Biochemist: The target is Immunity protein 42: MIFGQPFEFAVFYETLEKTDDNYWKYGIFSFFIDDEIYPSKGSNYTLPIAINYLKDSQQEINSCKSVGLSLSENESELITQLAHSHGILLDSDPDDLELPDSEALGVFLSPTEISDVGFYLFYYPKDNDEECLIYSSDYGSTAKKTTLKKGTVSNVLQKLPCQEAI

The starting minibinder is: NAVFEVIDSLDETYKHLLRGLFKKAKENRDDPGEQYPFKMAIIIFLSDRGVNDVEFIESLINQ

This is the structural model for those sequences.
């Protein structure tokens, strides 16, 4: 099952296992961004948890404002600011770093099992016409940025199935 | 081969999907545990479209 365009932004899953009552489903879960699969290694993910996390993120995407982040900065600085605004410490951070209370910037799109393997994905609105994904495969040490037409991400997420349809 | 016939018939979305899955399966060919989910995704995708030549699929990802 693929939702969206893998050469822009898509969500892919495939059920490999399920419980006898069909409530829990496990399998492949991946983002496609610019024709690349993330995370880059296979794992057997808890599909309802990942998919419901993304469906729930739509409310935050729809209300997210383009304030407090300068997109002219390099990707490493962008991912650091985004992660810190969500209370996420990076492996490259000093051991004694304390994060102040602050308003979250953008939306953190990595479900827990995906962020656990080091894939950090952030949504940030650019302007009325465009939006950005800022993402890392290495726990925020390096990052990439891609620009999408405004509404691309939410259009993909709104197509994701309910629990019983997974 | 029937695998290539199915691939040639795919729309662009599914061509990009399958290309990505093959790329990741090949990148992980020295790690069967990490390769397995990508390999299974390919097998299921092609099986849903009437192609069950698992040995040929494995030959493509292990080249």
């Amino acid at each position: 099952m693929i939702f969206g365009q893998p050469f822009e932004f898509a969500v892919f899953y495939e059920t490999l296992e399920k419980t006898d009552d069909n409530y829990w489903k496990y399998g492949i879960f991946s983002f496609f961004i610019d024709d690349e699969i993330y995370p880059s290694k296979g794992s057997n993910y808890t599909l309802p948890i990942a998919i419901n996390y993304l469906k729930d993120s739509q409310q935050e995407i729809n209300s997210c404002k383009s304030v407090g982040l300068s997109l002219s900065e390099n990707e490493s600085e962008l991912i650091t600011q985004l992660a810190h605004s969500h209370g996420i410490l990076l492996d490259s951070d000093p051991d004694d770093l304390e994060l102040p209370d602050s308003e979250a910037l953008g939306v953190f799109l990595s479900p827990t099992e995906i962020s656990d393997v080091g894939f950090y994905l952030f949504y940030y609105p650019k302007d009325n016409d465009e939006e950005c994904l800022i993402y890392s495969s290495d726990y925020g040490s390096t990052a990439k940025k891609t620009t999408l037409k405004k509404g691309t991400v939410s259009n993909v997420l709104q197509k994701l199935p309910c629990q019983e349809a997974i | 081969n029937a695998v290539f016939e199915v691939i040639d018939s795919l729309d662009e979305t599914y061509k990009h999907l399958l290309r990505g899955l093959f790329k990741k399966a090949k990148e992980n060919r020295d790690d069967p545990g990490e390769q397995y989910p990508f390999k299974m995704a390919i097998i299921i995708f092609l099986s849903d479209r009437g192609v069950n030549d698992v040995e040929f699929i494995e030959s493509l990802i292990n080249q």

Structural biologist: All the structures and effects on binding here are computed predictions, not measurements.

Biochemist: What does L17E do to the binder?

Structural biologist: It is predicted to weaken binding greatly. Leu17, on helix 2, rests against the target's Ile2, Phe12 and Phe32, and the mutant cannot be placed reliably. Burying a carboxylate in that hydrophobic patch is probably too costly.

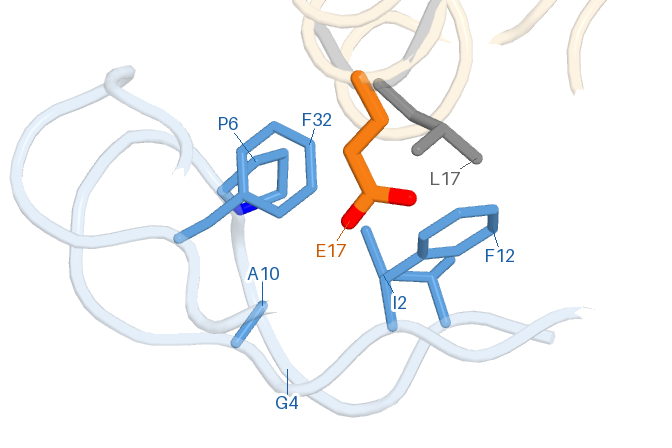
L17E overlaid on the parent's pose near target Ile2, Phe12 and Phe32, with the old side chain gray, the new one orange and target residues blue. In every panel, a dashed line is a polar contact in that particular model; the discussion ignores those that don't recur across predictions.

Biochemist: And T13I/K24H?

Structural biologist: Predicted binding is much weaker. On helix 2, Ile13 adds contact with target Ile2 and Pro6 but loses threonine's hydrogen bond to Gln5. His24 trades lysine's salt bridge with target Glu36 for a hydrogen bond to the Ser40 backbone. Either mutation could be responsible.

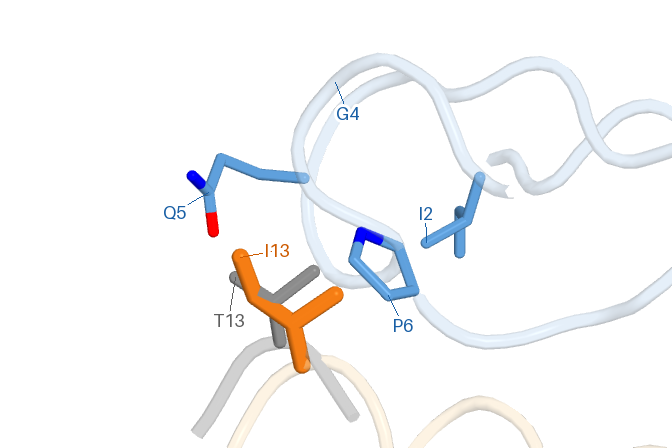
T13I beside target Ile2, Gln5 and Pro6.

Biochemist: What about F38L/I44V, on helix 3?

Structural biologist: The calculation strongly disfavors it, and no dependable binding mode emerges. In the parent, Phe38 lies across target Ile37, Ser40, Lys41 and Gly42, while Ile44 meets target Glu14. The smaller side chains may cover that surface poorly.

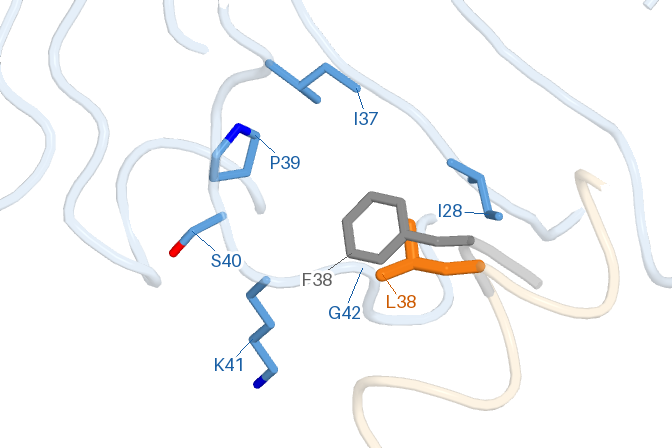
F38L with target Ile37, Ser40, Lys41 and Gly42.

Biochemist: How does Y14H/M40Q fare?

Structural biologist: It is expected to be a stronger binder and becomes the parent. On helix 2, His14 only grazes target Ile2, where tyrosine sat snugly. On helix 3, Gln40 brushes target Leu16, as methionine did. These contacts don't explain the gain.

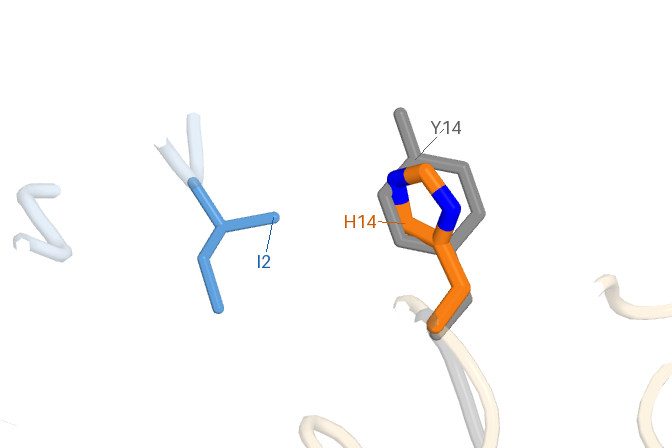
Y14H next to target Ile2.

Biochemist: What happens with T13S/H14Y?

Structural biologist: Predicted binding is weaker. Ser13 keeps the hydrogen bond to target Gln5 but, lacking threonine's methyl, no longer nestles against it. Tyr14 regains its contact with target Ile2. The result could reflect the missing methyl, a preference for histidine, or both.

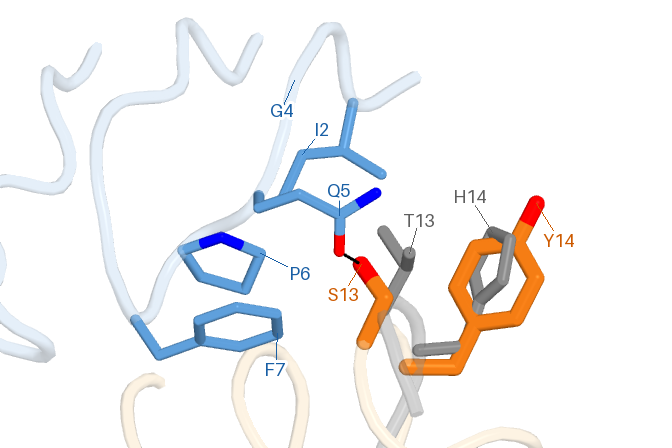
T13S/H14Y near target Ile2, Gln5 and Pro6.

Biochemist: And H16K/N28E, both on helix 2?

Structural biologist: This mutant is expected to be a much weaker binder. Lys16 stays against target Pro6 and Phe7 and replaces a hydrogen bond to Asp35 with a salt bridge. Glu28 loses asparagine's faint contact with target Ser40 and Lys41, and packing loosens at binder Thr13, Glu34 and Ala41. Histidine's ring may fit better than a flexible chain, though its effect isn't isolated.

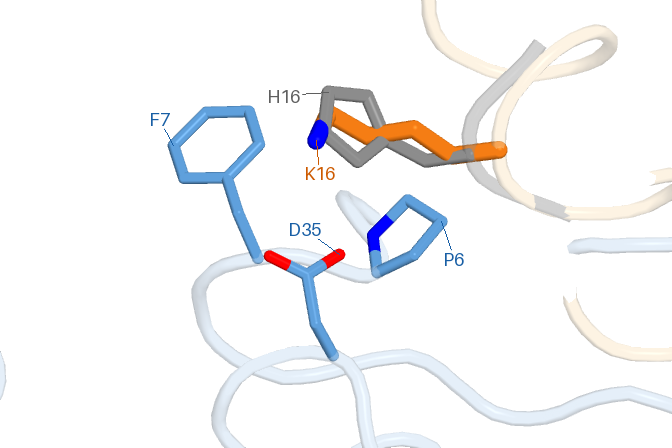
H16K with target Pro6, Phe7 and Asp35.

Biochemist: What does D48E do?

Structural biologist: It is predicted to be tolerated, with binding about unchanged, so the parent keeps Asp48. That helix 3 residue has no consistent partner here. The longer glutamate approaches the target's similarly charged Glu14, apparently at little net cost.

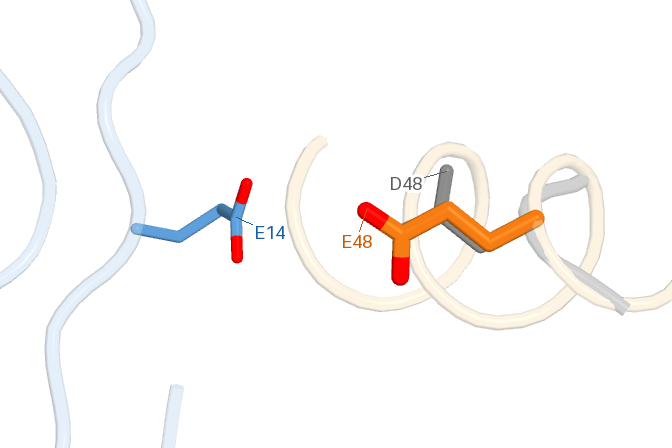
D48E near target Glu14.

Biochemist: How about K24A?

Structural biologist: It is predicted to strengthen binding and is carried forward. In this parent, Lys24 leans on target Ile37 and Ser40 without its original salt bridge. Alanine hardly reaches them, but binder Asn28 and Glu34 gain hydrogen bonds to the backbone of target Ser40 and Gly42, respectively, and binder Arg19 pairs with target Asp35. Removing bulk may let the neighbors settle closer.

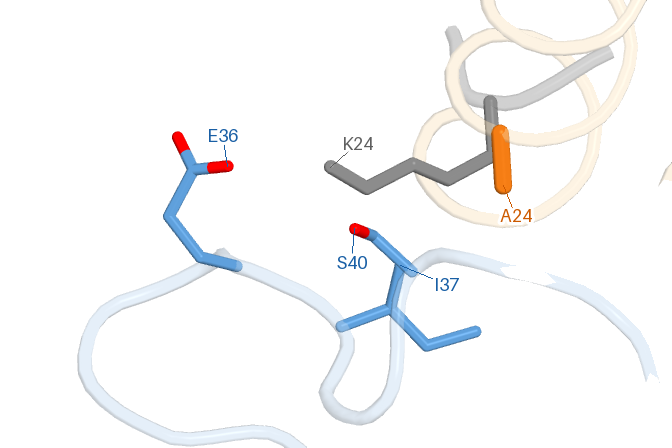
K24A beside target Glu36, Ile37 and Ser40.

Biochemist: And H14V/R19K?

Structural biologist: That pair is predicted to be very damaging. Val14 loses histidine's light touch on target Ile2, and Lys19, also on helix 2, fails to keep the salt bridge with target Asp35. Shorter reach may matter at either position.

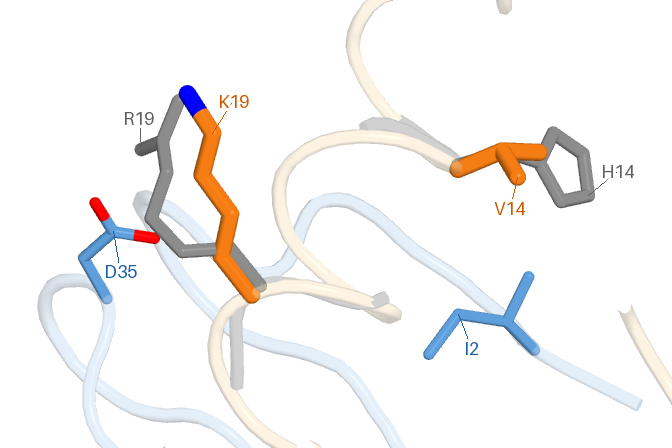
H14V/R19K with target Ile2 and Asp35.

Biochemist: What comes of A41I/I44K?

Structural biologist: It is disfavored by the calculation. On helix 3, Ala41 touches target Phe12, and isoleucine extends to Glu14 and Ile28 as well. However, Lys44 leaves target Glu14, and binder Phe38 loses target Ile37. Extra bulk at 41 might shift the helix, or the loss at 44 might dominate.

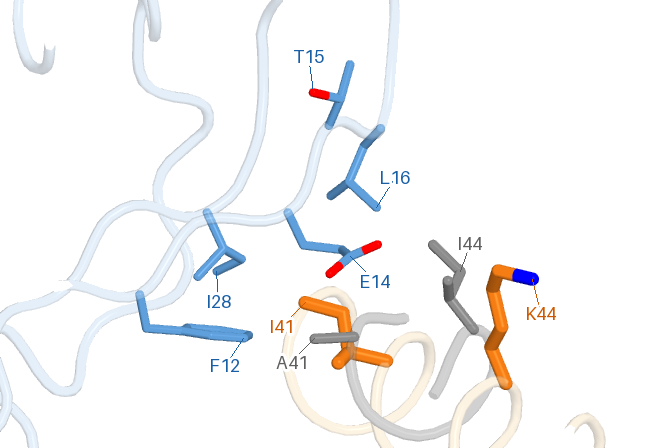
A41I/I44K near target Phe12, Glu14 and Ile28.

Biochemist: What about L21K/A41G?

Structural biologist: Predicted binding is far weaker, and the complex has no trustworthy arrangement. Leu21, on helix 2, and Ala41 both cover target Phe12 in the parent. Lysine would put charge by that ring, while glycine removes a methyl and may destabilize helix 3.

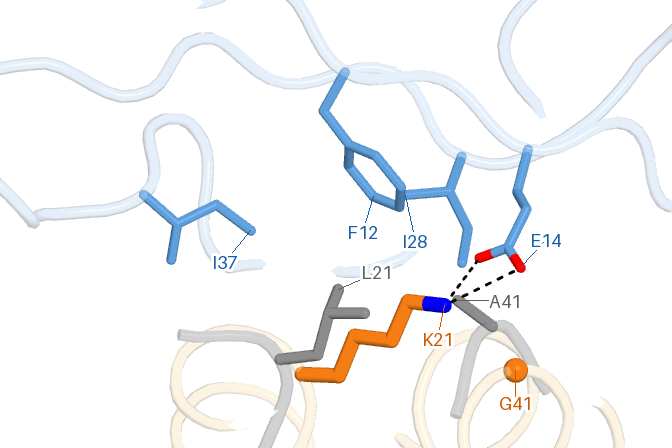
L21K/A41G around target Phe12, Ile28 and Ile37.

Biochemist: And L21I/I44V?

Structural biologist: It is expected to be a weaker binder. Ile21 still meets target Phe12, but Val44 only skims target Glu14. Both remain hydrophobic, which suggests that length or branching matters too.

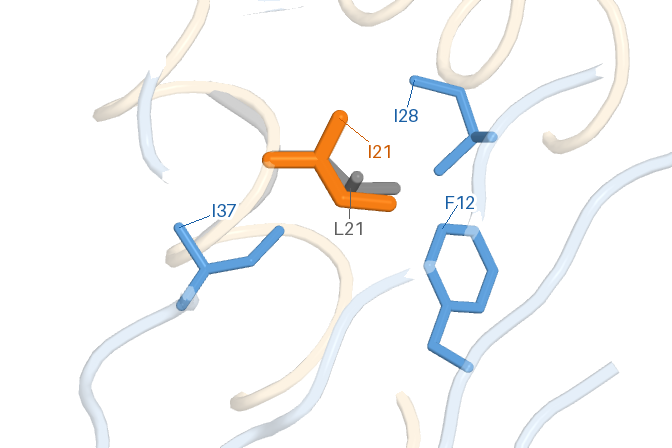
L21I with target Phe12, Ile28 and Ile37.

Biochemist: How does L17G/N28G come out?

Structural biologist: It is predicted to weaken binding. Gly17 gives up most of leucine's hold on target Ile2, Phe12 and Phe32, and Gly28 loses the hydrogen bond to target Ser40. Binder Arg29 gains hydrogen bonds to the backbone of target Ile37 and Ser40, perhaps cushioning the loss. A gap at 17 may also cost less than a buried charge.

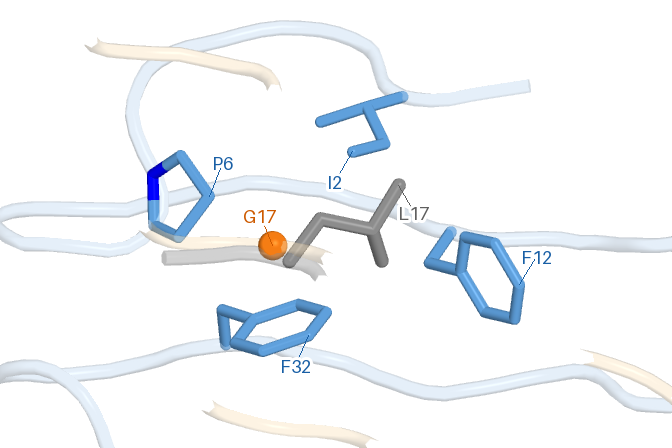
L17G facing target Ile2, Pro6, Phe12 and Phe32.

Biochemist: What does L21W/E34M do?

Structural biologist: It is heavily disfavored by the calculation. Trp21 still contacts target Phe12. Met34, on helix 3, retains contact with target Lys41 and the backbone hydrogen bond to Gly42. Binder Thr13, Arg19 and Phe38 lose contacts, so tryptophan may crowd the interface, though removing a negative charge near target Lys41 could also hurt.

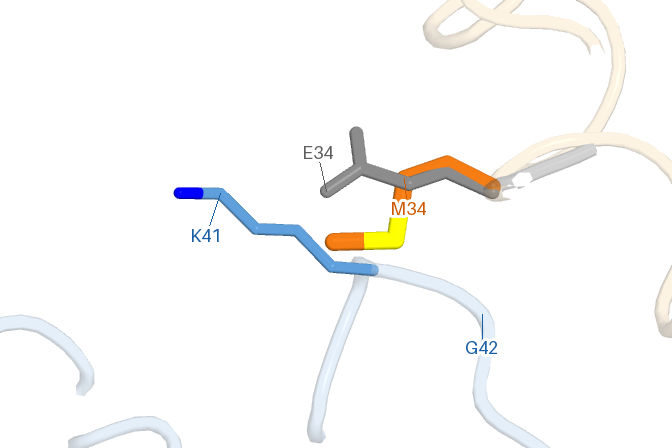
E34M beside target Lys41 and Gly42.

Biochemist: And T13I/I44R?

Structural biologist: Predicted binding is weaker. Arg44 adds a salt bridge with target Glu14 and a hydrogen bond to the Thr15 backbone. Yet Ile13 again forfeits the hydrogen bond to target Gln5, and binder Ala41 comes off target Phe12. The new polar contacts apparently don't compensate.

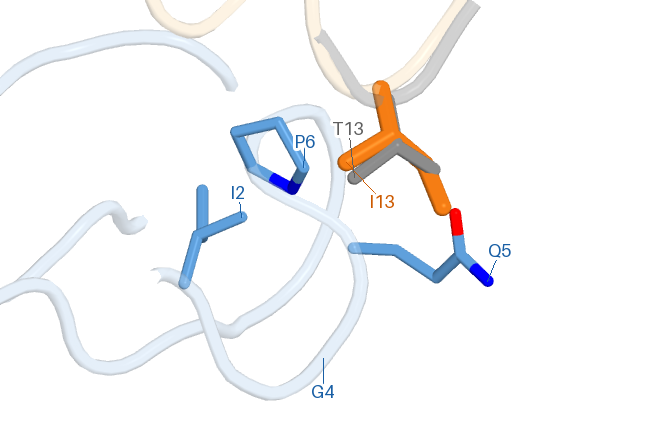
T13I near target Ile2, Gln5 and Pro6.

Biochemist: What about D31S/L46F?

Structural biologist: It is predicted to be advantageous and becomes the parent. Neither loop position 31 nor helix 3 position 46 consistently touches the target, before or after. Binder His14 now sits against target Ile2, while binder Arg19 loses its salt bridge and Asp48 nears target Glu14. The contacts offer no clear explanation, so the effect may be indirect.

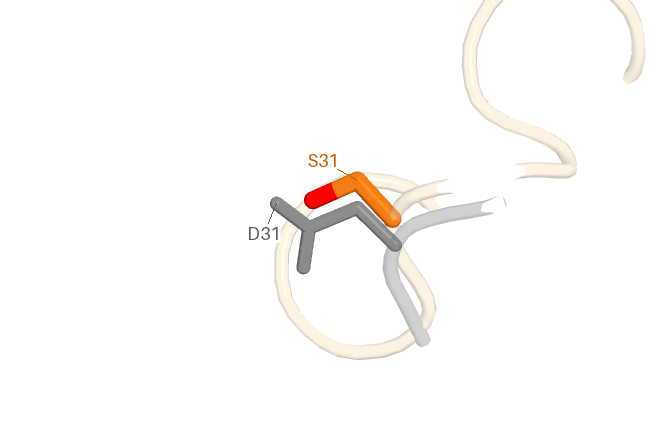
D31S, with no target residue close enough to draw.

Biochemist: How does L17R/F38W fare?

Structural biologist: It is expected to be a far weaker binder, with no convincing placement on the target. Arginine would bring charge to target Ile2, Phe12 and Phe32, as glutamate did. Tryptophan may also be too large for Phe38's site between target Ile28, Ile37 and the Ser40 to Gly42 loop.

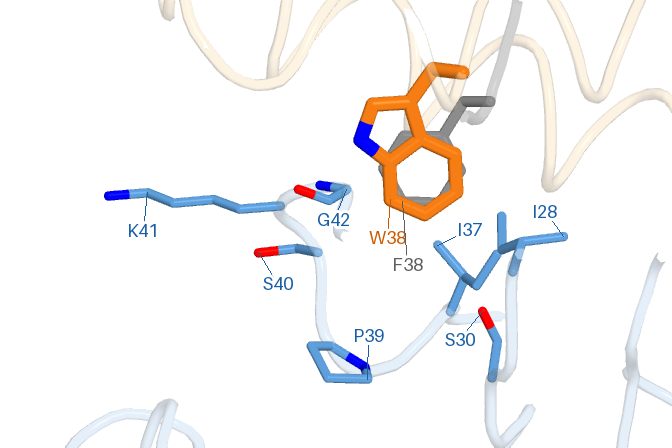
F38W overlaid on the parent's pose near target Ile28, Ile37, Ser40, Lys41 and Gly42.

Biochemist: Which design is best overall?

Structural biologist: The one carrying Y14H/K24A/D31S/M40Q/L46F. Its interface is modelled with confidence, and its predicted binding is much stronger than the starting design's: NAVFEVIDSLDETHKHLLRGLFKAAKENRDSPGEQYPFKQAIIIFFSDRGVNDVEFIESLINQ

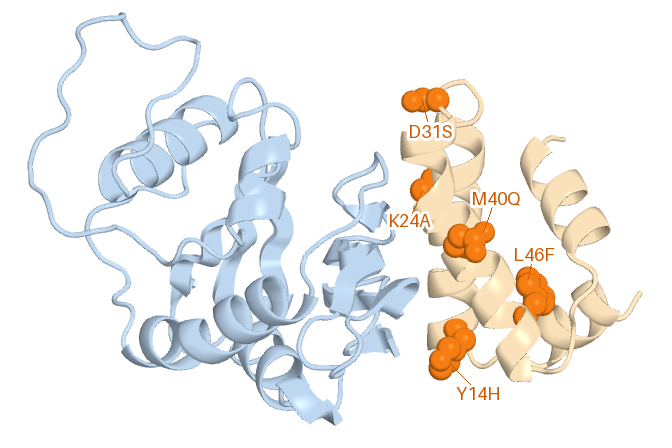
The final complex, with the target pale blue, the binder pale orange and the side chains that differ from the start as orange spheres.

Biochemist: So what does this target want from a binder?

Structural biologist: The predictions favor a closely fitted hydrophobic center: Leu17 against target Ile2, Phe12 and Phe32, Leu21 and a small Ala41 over target Phe12, and Pro37 and Phe38 against target Ile28 and the loop around Gly42.

Around it, they favor hydrogen bonds from binder Thr13 to target Gln5, His16 to target Asp35, and Asn28 and the Glu34 backbone to that target loop. A small alanine suits position 24. The best design also keeps His14 by target Ile2, Ile44 by target Glu14, and Lys23 paired with target Glu36.

They argue most directly against charge at 17. Mutants that resize 21 or 38, replace Ile44 or introduce glycine are also disfavored, although those mutations come in pairs, so individual blame is uncertain. Added contacts, even salt bridges, don't guarantee stronger predicted binding when existing packing is lost.